User: The surface I want to understand lies on a bacterial PPM-type phosphatase domain-containing protein, where loops, helices and strand residues meet around several acidic side chains. The binder covering it is a nanobody. Here are the two chains.
Target: MKDFKIVWSARSECGPNRKKNEDTIFPAISGSSKPPFKAAVCDGLGGHVNGDVASKIAADTLLEEITDLNQIITEANKNILEYQDKNPSSLGMGTTMTAISIDSDALMKIGHVGDSRCYVLSDRNLIKVTEDQNVPGYQNVLKQALGSNEKLNIQEVDFQLQIGDVVFLCSDGLYNEVGEEYIKKKMQDGISADTFVSEVLLLNPKDNVSAIVINVV
Starting nanobody: QVQLVESGGGSVQAGGSLRLSCAASGTTDNIFLVGWFRQAPGKEREGVAALSIFSGSTYYADSVKGRFTVSLDNAKNTVYLQMNSLKPEDTALYYCAAREYFIRSDNVAEAYNYWGQGTQVTVSA
How does the nanobody sit there before anything is changed?

Model: Residues are numbered sequentially along each chain. Nothing here was measured at the bench: structures and binding effects alike are computational predictions.

In the starting model, all three binder loops take part. In CDR1, Phe32 packs against target Ser148 and Leu33 against target Leu91. In CDR2, Phe54 lies on target Leu81, Asn149 and Glu150, Ser55 and Ser57 hydrogen-bond to target Asp85, and Tyr59 covers target Pro88 and Ser89. CDR3 reaches furthest: Arg104 forms salt bridges with target Asp43, Asp115 and Asp172, while Tyr101, Phe102 and Ile103 fill greasy ground around target Leu45, Val135, Val141 and Ala145.

User: Trial 1 is Ser105Thr, in CDR3. Ser105 only grazes target Gly46 and Gly47. Does one extra methyl group matter?

Model: It is expected to help, so Ser105Thr joins the baseline. Thr105 still makes only light contact, now reaching target His48 as well as the two glycines. The small added bulk may fill space there while keeping the hydroxyl.

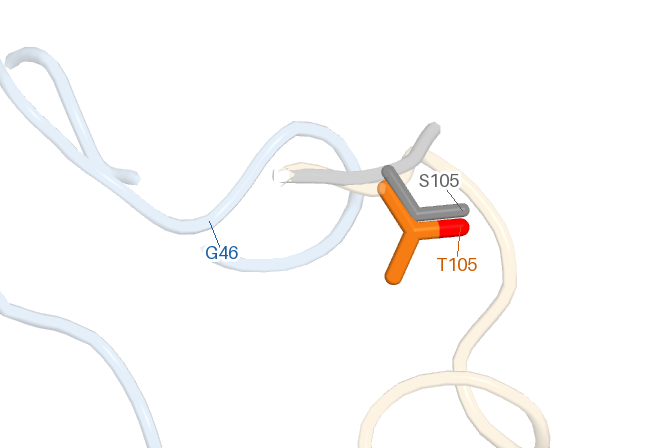
Ser105Thr beside target Gly46, with the old side chain in gray, the new one in orange and the target in blue. Dashes in these pictures mark polar contacts in a single prediction; the text goes by what most predictions agree on, which may be fewer bonds.

User: Trial 2 is Val108Pro, also in CDR3. Val108 packs on target His48. What does proline do?

Model: Predicted binding is essentially unchanged, and the baseline keeps Val108. Pro108 rests on the same histidine, probably because both side chains are small and nonpolar.

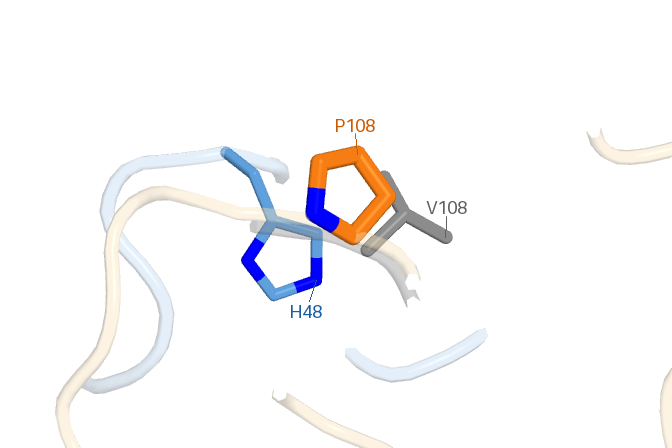
Val108Pro next to target His48.

User: Trial 3 makes three swaps: Phe32Leu and Leu33Phe in CDR1, and Phe102Pro in CDR3. The old residues pack on target Ser148, on Leu91, and on Leu45, Gly94, Ala145 and Ser148, respectively. Phe102 also shares a backbone-to-backbone hydrogen bond with target Leu142. How does the set fare?

Model: It is predicted to bind far more weakly, so the baseline stands. The model cannot settle on a reliable placement for this variant, so no new contacts can be read. Losing the aromatic ring at 102 is one plausible cost, but the trial cannot divide the blame among the three.

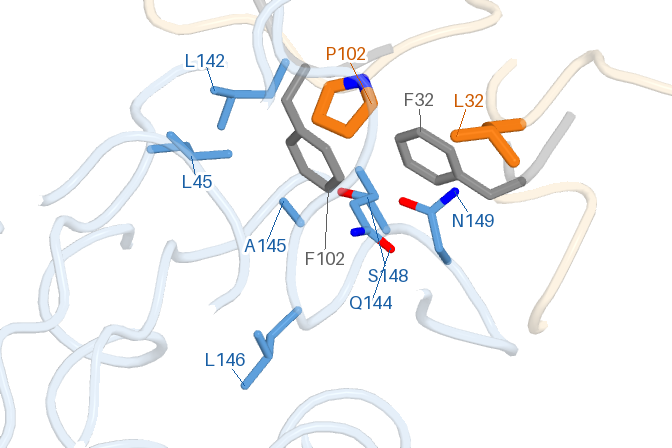
Phe102Pro and Phe32Leu near target Leu45, Leu142, Ala145 and Ser148.

User: Trial 4 is Ser57His in CDR2. Ser57 hydrogen-bonds to target Asp85 and packs against it. Could histidine do the same job?

Model: The swap is expected to hurt, and Ser57 stays. Yet His57 keeps both the hydrogen bond and the packing on Asp85, so the listed contacts don't explain the loss. The larger ring may simply be harder to accommodate than serine.

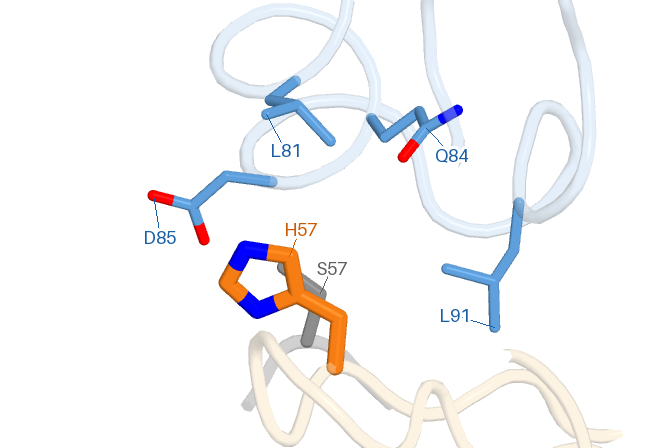
Ser57His near target Leu81, Gln84, Asp85 and Leu91.

User: Trial 5 is Asp106Leu in CDR3. Asp106 skims target Gly47 and His48. Is its charge needed?

Model: Apparently so: the swap is predicted to bind far more weakly, and it is not carried forward. Leu106 brushes the same two residues, so contacts alone don't account for the drop. Replacing a charged, water-loving side chain with a greasy one is the likeliest cause.

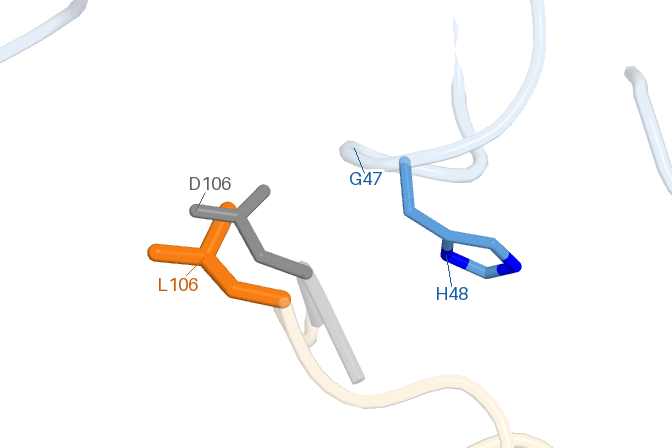
Asp106Leu beside target Gly47 and His48.

User: Trial 6 combines Asp29Asn and Phe32Tyr in CDR1 with Thr105Tyr in CDR3. Asp29 has no lasting contact with the target, Phe32 packs on target Ser148, and Thr105 lightly touches target Gly46, Gly47 and His48. What happens?

Model: This set is expected to hurt badly, leaving the baseline as it was. The predicted pose is too uncertain to show what the new residues touch. Tyrosine is much larger than threonine, so crowding at 105 is possible, but no single swap is isolated here.

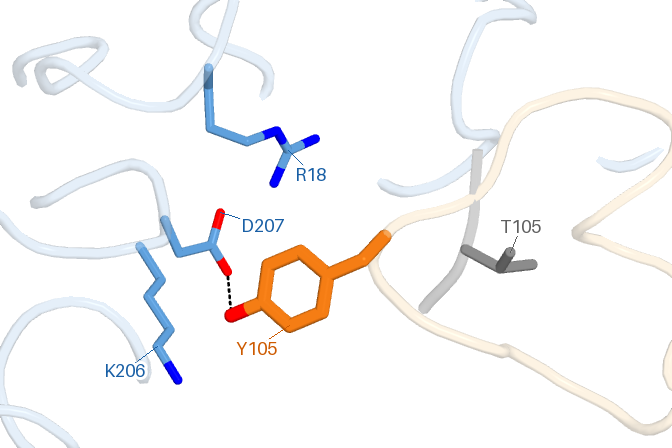
Thr105Tyr with target Arg18, Lys206 and Asp207.

User: Trial 7 is Phe54Arg in CDR2. Phe54 packs on target Leu81 and Glu150. Why might a charged residue be tried against a partly greasy spot?

Model: Whatever the rationale, the swap is predicted to bind far more tightly, and Arg54 enters the baseline. It still packs on Leu81 and Glu150, and its side chain adds a hydrogen bond to the backbone of Leu81 and a salt bridge with target Asp85. A long, positive side chain probably suits this acidic edge better than a neutral ring.

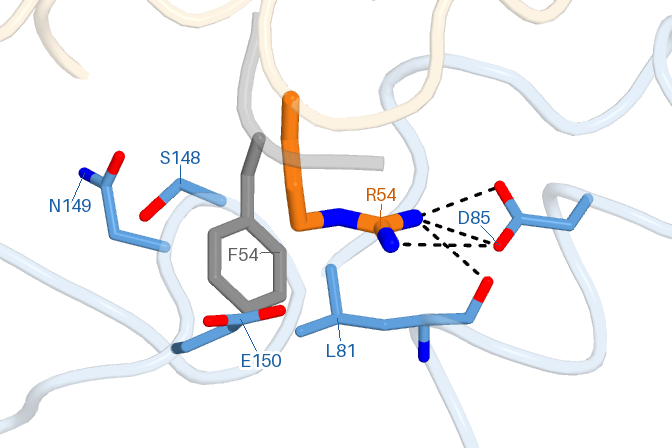
Phe54Arg among target Leu81, Asp85, Asn149 and Glu150.

User: Trial 8 brings Ser57Trp in CDR2 with Arg104Leu and Val108His in CDR3. Ser57 hydrogen-bonds to target Asp85 and packs on Leu91; Val108 packs on His48. Arg104 bridges target Asp43, Asp115 and Asp172, packs on Leu45, and shares a backbone hydrogen bond with Asn140. How does that turn out?

Model: It is predicted to bind far more weakly, and none of the three is kept. The variant has no trustworthy modelled pose. Leucine cannot pair with three aspartates, which probably contributes, though the other two swaps may also cost something.

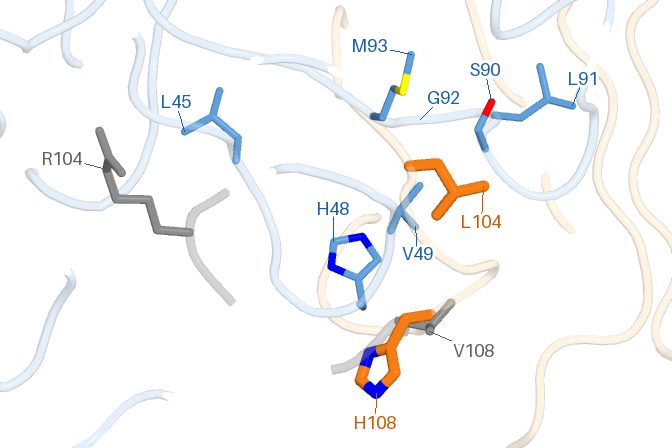
Arg104Leu and Val108His, laid onto the earlier design's pose, near target Leu45, His48, Leu91 and Met93.

User: Trial 9 is Asn30Asp in CDR1, where Asn30 just reaches target Asn149. Does adding a negative charge change much?

Model: No real difference is predicted, and the baseline keeps Asn30. Asp30 has the same faint contact with Asn149. The two side chains are similar in size, and so slight a contact probably leaves the charge little to act on.

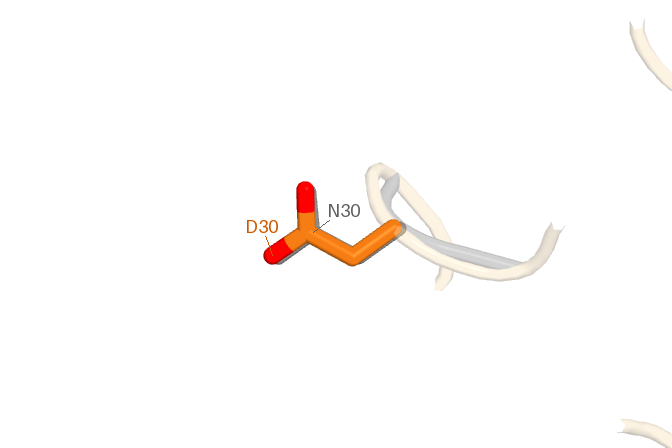
Asn30Asp in CDR1, with no target residue close enough to be drawn.

User: Trial 10 is Leu33Val, again in CDR1. Leu33 packs on target Leu91. Is a shorter greasy side chain enough?

Model: It is expected to hurt, so Leu33 remains. Val33 still packs on Leu91, and binder Ser52 gains packing on that residue too, but this doesn't make up the difference. Valine's smaller nonpolar surface is a likely reason.

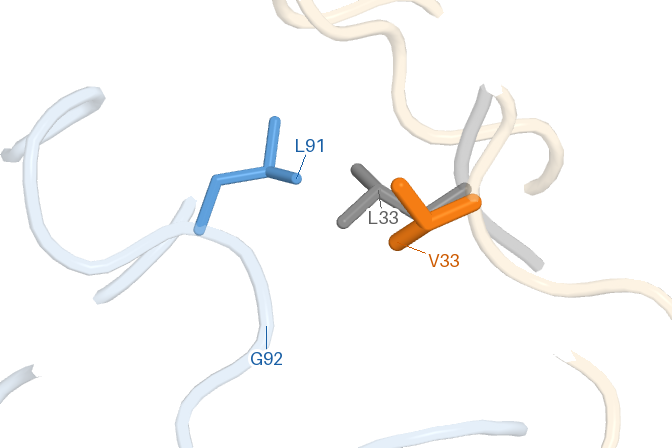
Leu33Val facing target Leu91 and Gly92.

User: Trial 11 is Ile103Val in CDR3. Ile103 packs on target Val141. Does trimming it have a similar effect?

Model: Here the prediction barely moves, and the baseline stays with Ile103. Val103 packs on the same valine, so either branched, nonpolar side chain seems to serve.

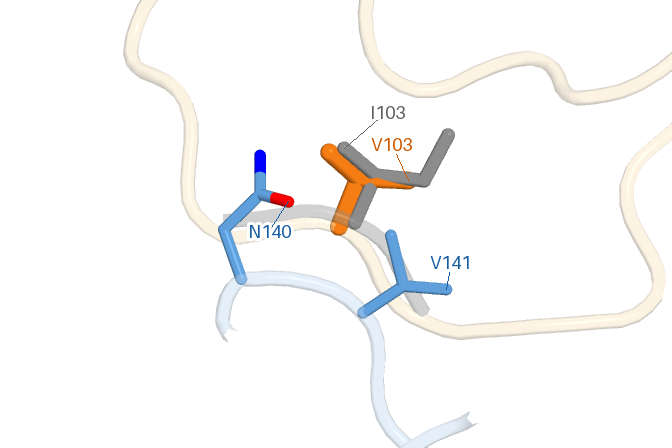
Ile103Val against target Asn140 and Val141.

User: Trial 12 joins Ser55Thr and Ser57Asp in CDR2 with Arg99Ser in CDR3. Both serines hydrogen-bond to target Asp85, and Ser57 also packs on Leu91. Arg99's side chain hydrogen-bonds to the backbone of target Gly92 and packs on it. What is the verdict?

Model: The combination is predicted to bind far more weakly and is dropped. Its pose is too unsure for new contacts to be described. Asp57 would put a negative charge near target Asp85, and like charges repel, but the trial doesn't separate that from the other changes.

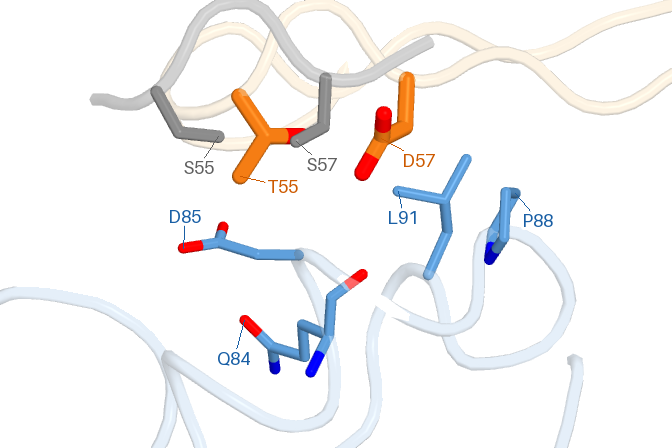
Ser57Asp and Ser55Thr near target Gln84, Asp85, Pro88 and Leu91.

User: Trial 13 is Ser57Asn in CDR2 with Phe102Leu and Val108Pro in CDR3. Ser57 hydrogen-bonds to Asp85 and packs on Leu91, and Val108 packs on His48. Phe102 packs on target Leu45, Met93, Gly94, Ala145 and Ser148, with its backbone bond to Leu142. Can leucine stand in for phenylalanine?

Model: Not in this company: the set is expected to hurt badly, and the baseline is unchanged. Leu102 keeps Leu45, Ala145, Ser148 and the backbone bond, but loses Met93 and Gly94. Asn57 hydrogen-bonds to the backbone of Asp85 and packs on that residue, while Pro108 stays on His48. Elsewhere, Ser55 loses its bond to Asp85 and Arg99 its bond to Gly92. Leucine's lack of a broad aromatic face may matter, but Ser57Asn could share the blame.

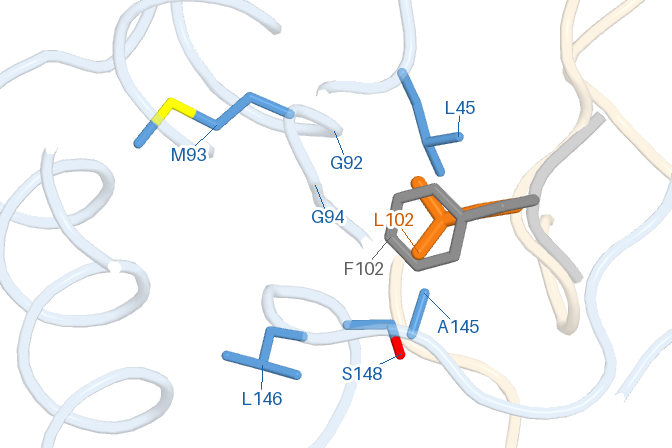
Phe102Leu among target Leu45, Met93, Gly94, Ala145 and Ser148.

User: Trial 14 is Phe32Gly in CDR1, which takes away the side chain packed on target Ser148. How much does that ring count?

Model: A great deal, by this prediction: the swap is expected to weaken binding severely, and Phe32 stays. Gly32 has no lasting contact with the target. With only one swap made, the loss of the aromatic side chain is the natural explanation.

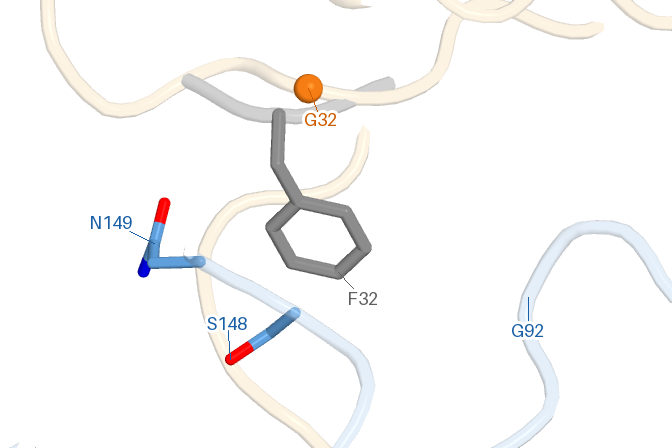
Phe32Gly near target Gly92, Ser148 and Asn149.

User: Trial 15 combines Thr58Ala in CDR2 with Arg99Met and Val108Pro in CDR3. Thr58 lightly meets target Pro88 and Leu91, Arg99 hydrogen-bonds to the backbone of Gly92 and packs on it, and Val108 packs on His48. Is giving up arginine's bond costly?

Model: Not in this combination, which is predicted to bind more tightly; all three swaps enter the baseline. Ala58 keeps its light contacts and Pro108 its packing, while Met99 has no steady contact with the target. The contacts therefore don't explain the gain. Val108Pro made no real difference alone in an earlier baseline, but the trial cannot assign credit.

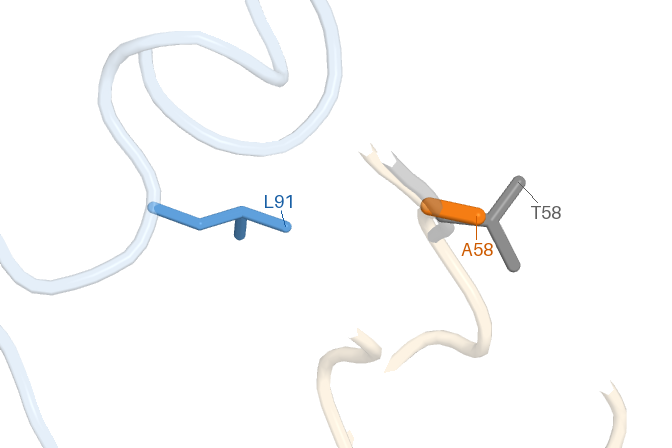
Thr58Ala beside target Leu91.

User: Which design is the overall best, then?

Model: The current baseline, carrying Ser105Thr, Phe54Arg, Thr58Ala, Arg99Met and Val108Pro. It is predicted to bind far more tightly than the starting nanobody.
Best design: QVQLVESGGGSVQAGGSLRLSCAASGTTDNIFLVGWFRQAPGKEREGVAALSIRSGSAYYADSVKGRFTVSLDNAKNTVYLQMNSLKPEDTALYYCAAMEYFIRTDNPAEAYNYWGQGTQVTVSA

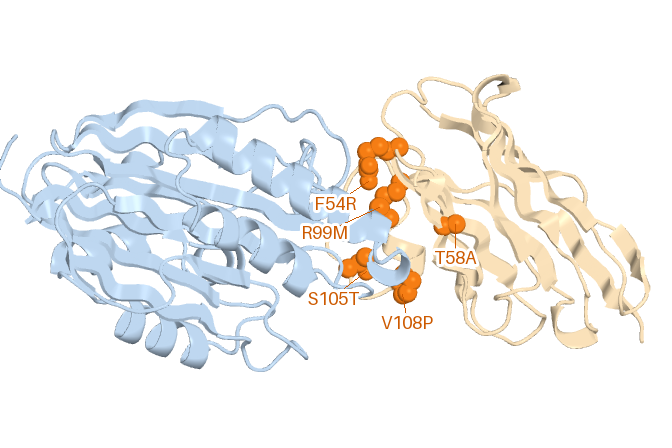
The whole complex, target in pale blue and nanobody in pale orange, with the side chains that differ from the start as orange spheres.

User: What does this target want from a binder?

Model: The predictions favor positive charge facing its acidic residues. Arg54 is the clearest case, pairing with target Asp85. Arg104, facing Asp43, Asp115 and Asp172, is worth keeping, though its loss was tried only alongside other swaps.

They also favor well-fitted nonpolar groups: Phe32 against Ser148, and Leu33 rather than valine against Leu91. Phe102 looks valuable, but both of its replacements came in combinations. Position 103 accepts isoleucine or valine over Val141, and 108 accepts valine or proline over His48.

Keep Asp106, which forms a salt bridge with target Arg18 in the final model; leucine there is expected to hurt badly. Keep Ser57 near Asp85, since histidine alone is expected to hurt and the bulkier or acidic replacements appeared only in losing sets. At 105, threonine is favored over serine, while tyrosine remains unresolved.

Arg99's hydrogen bond seems dispensable in the final combination, so a listed contact is not proof of importance. Tyr59 and Tyr101 make broad contacts but were never varied, so their worth remains untested.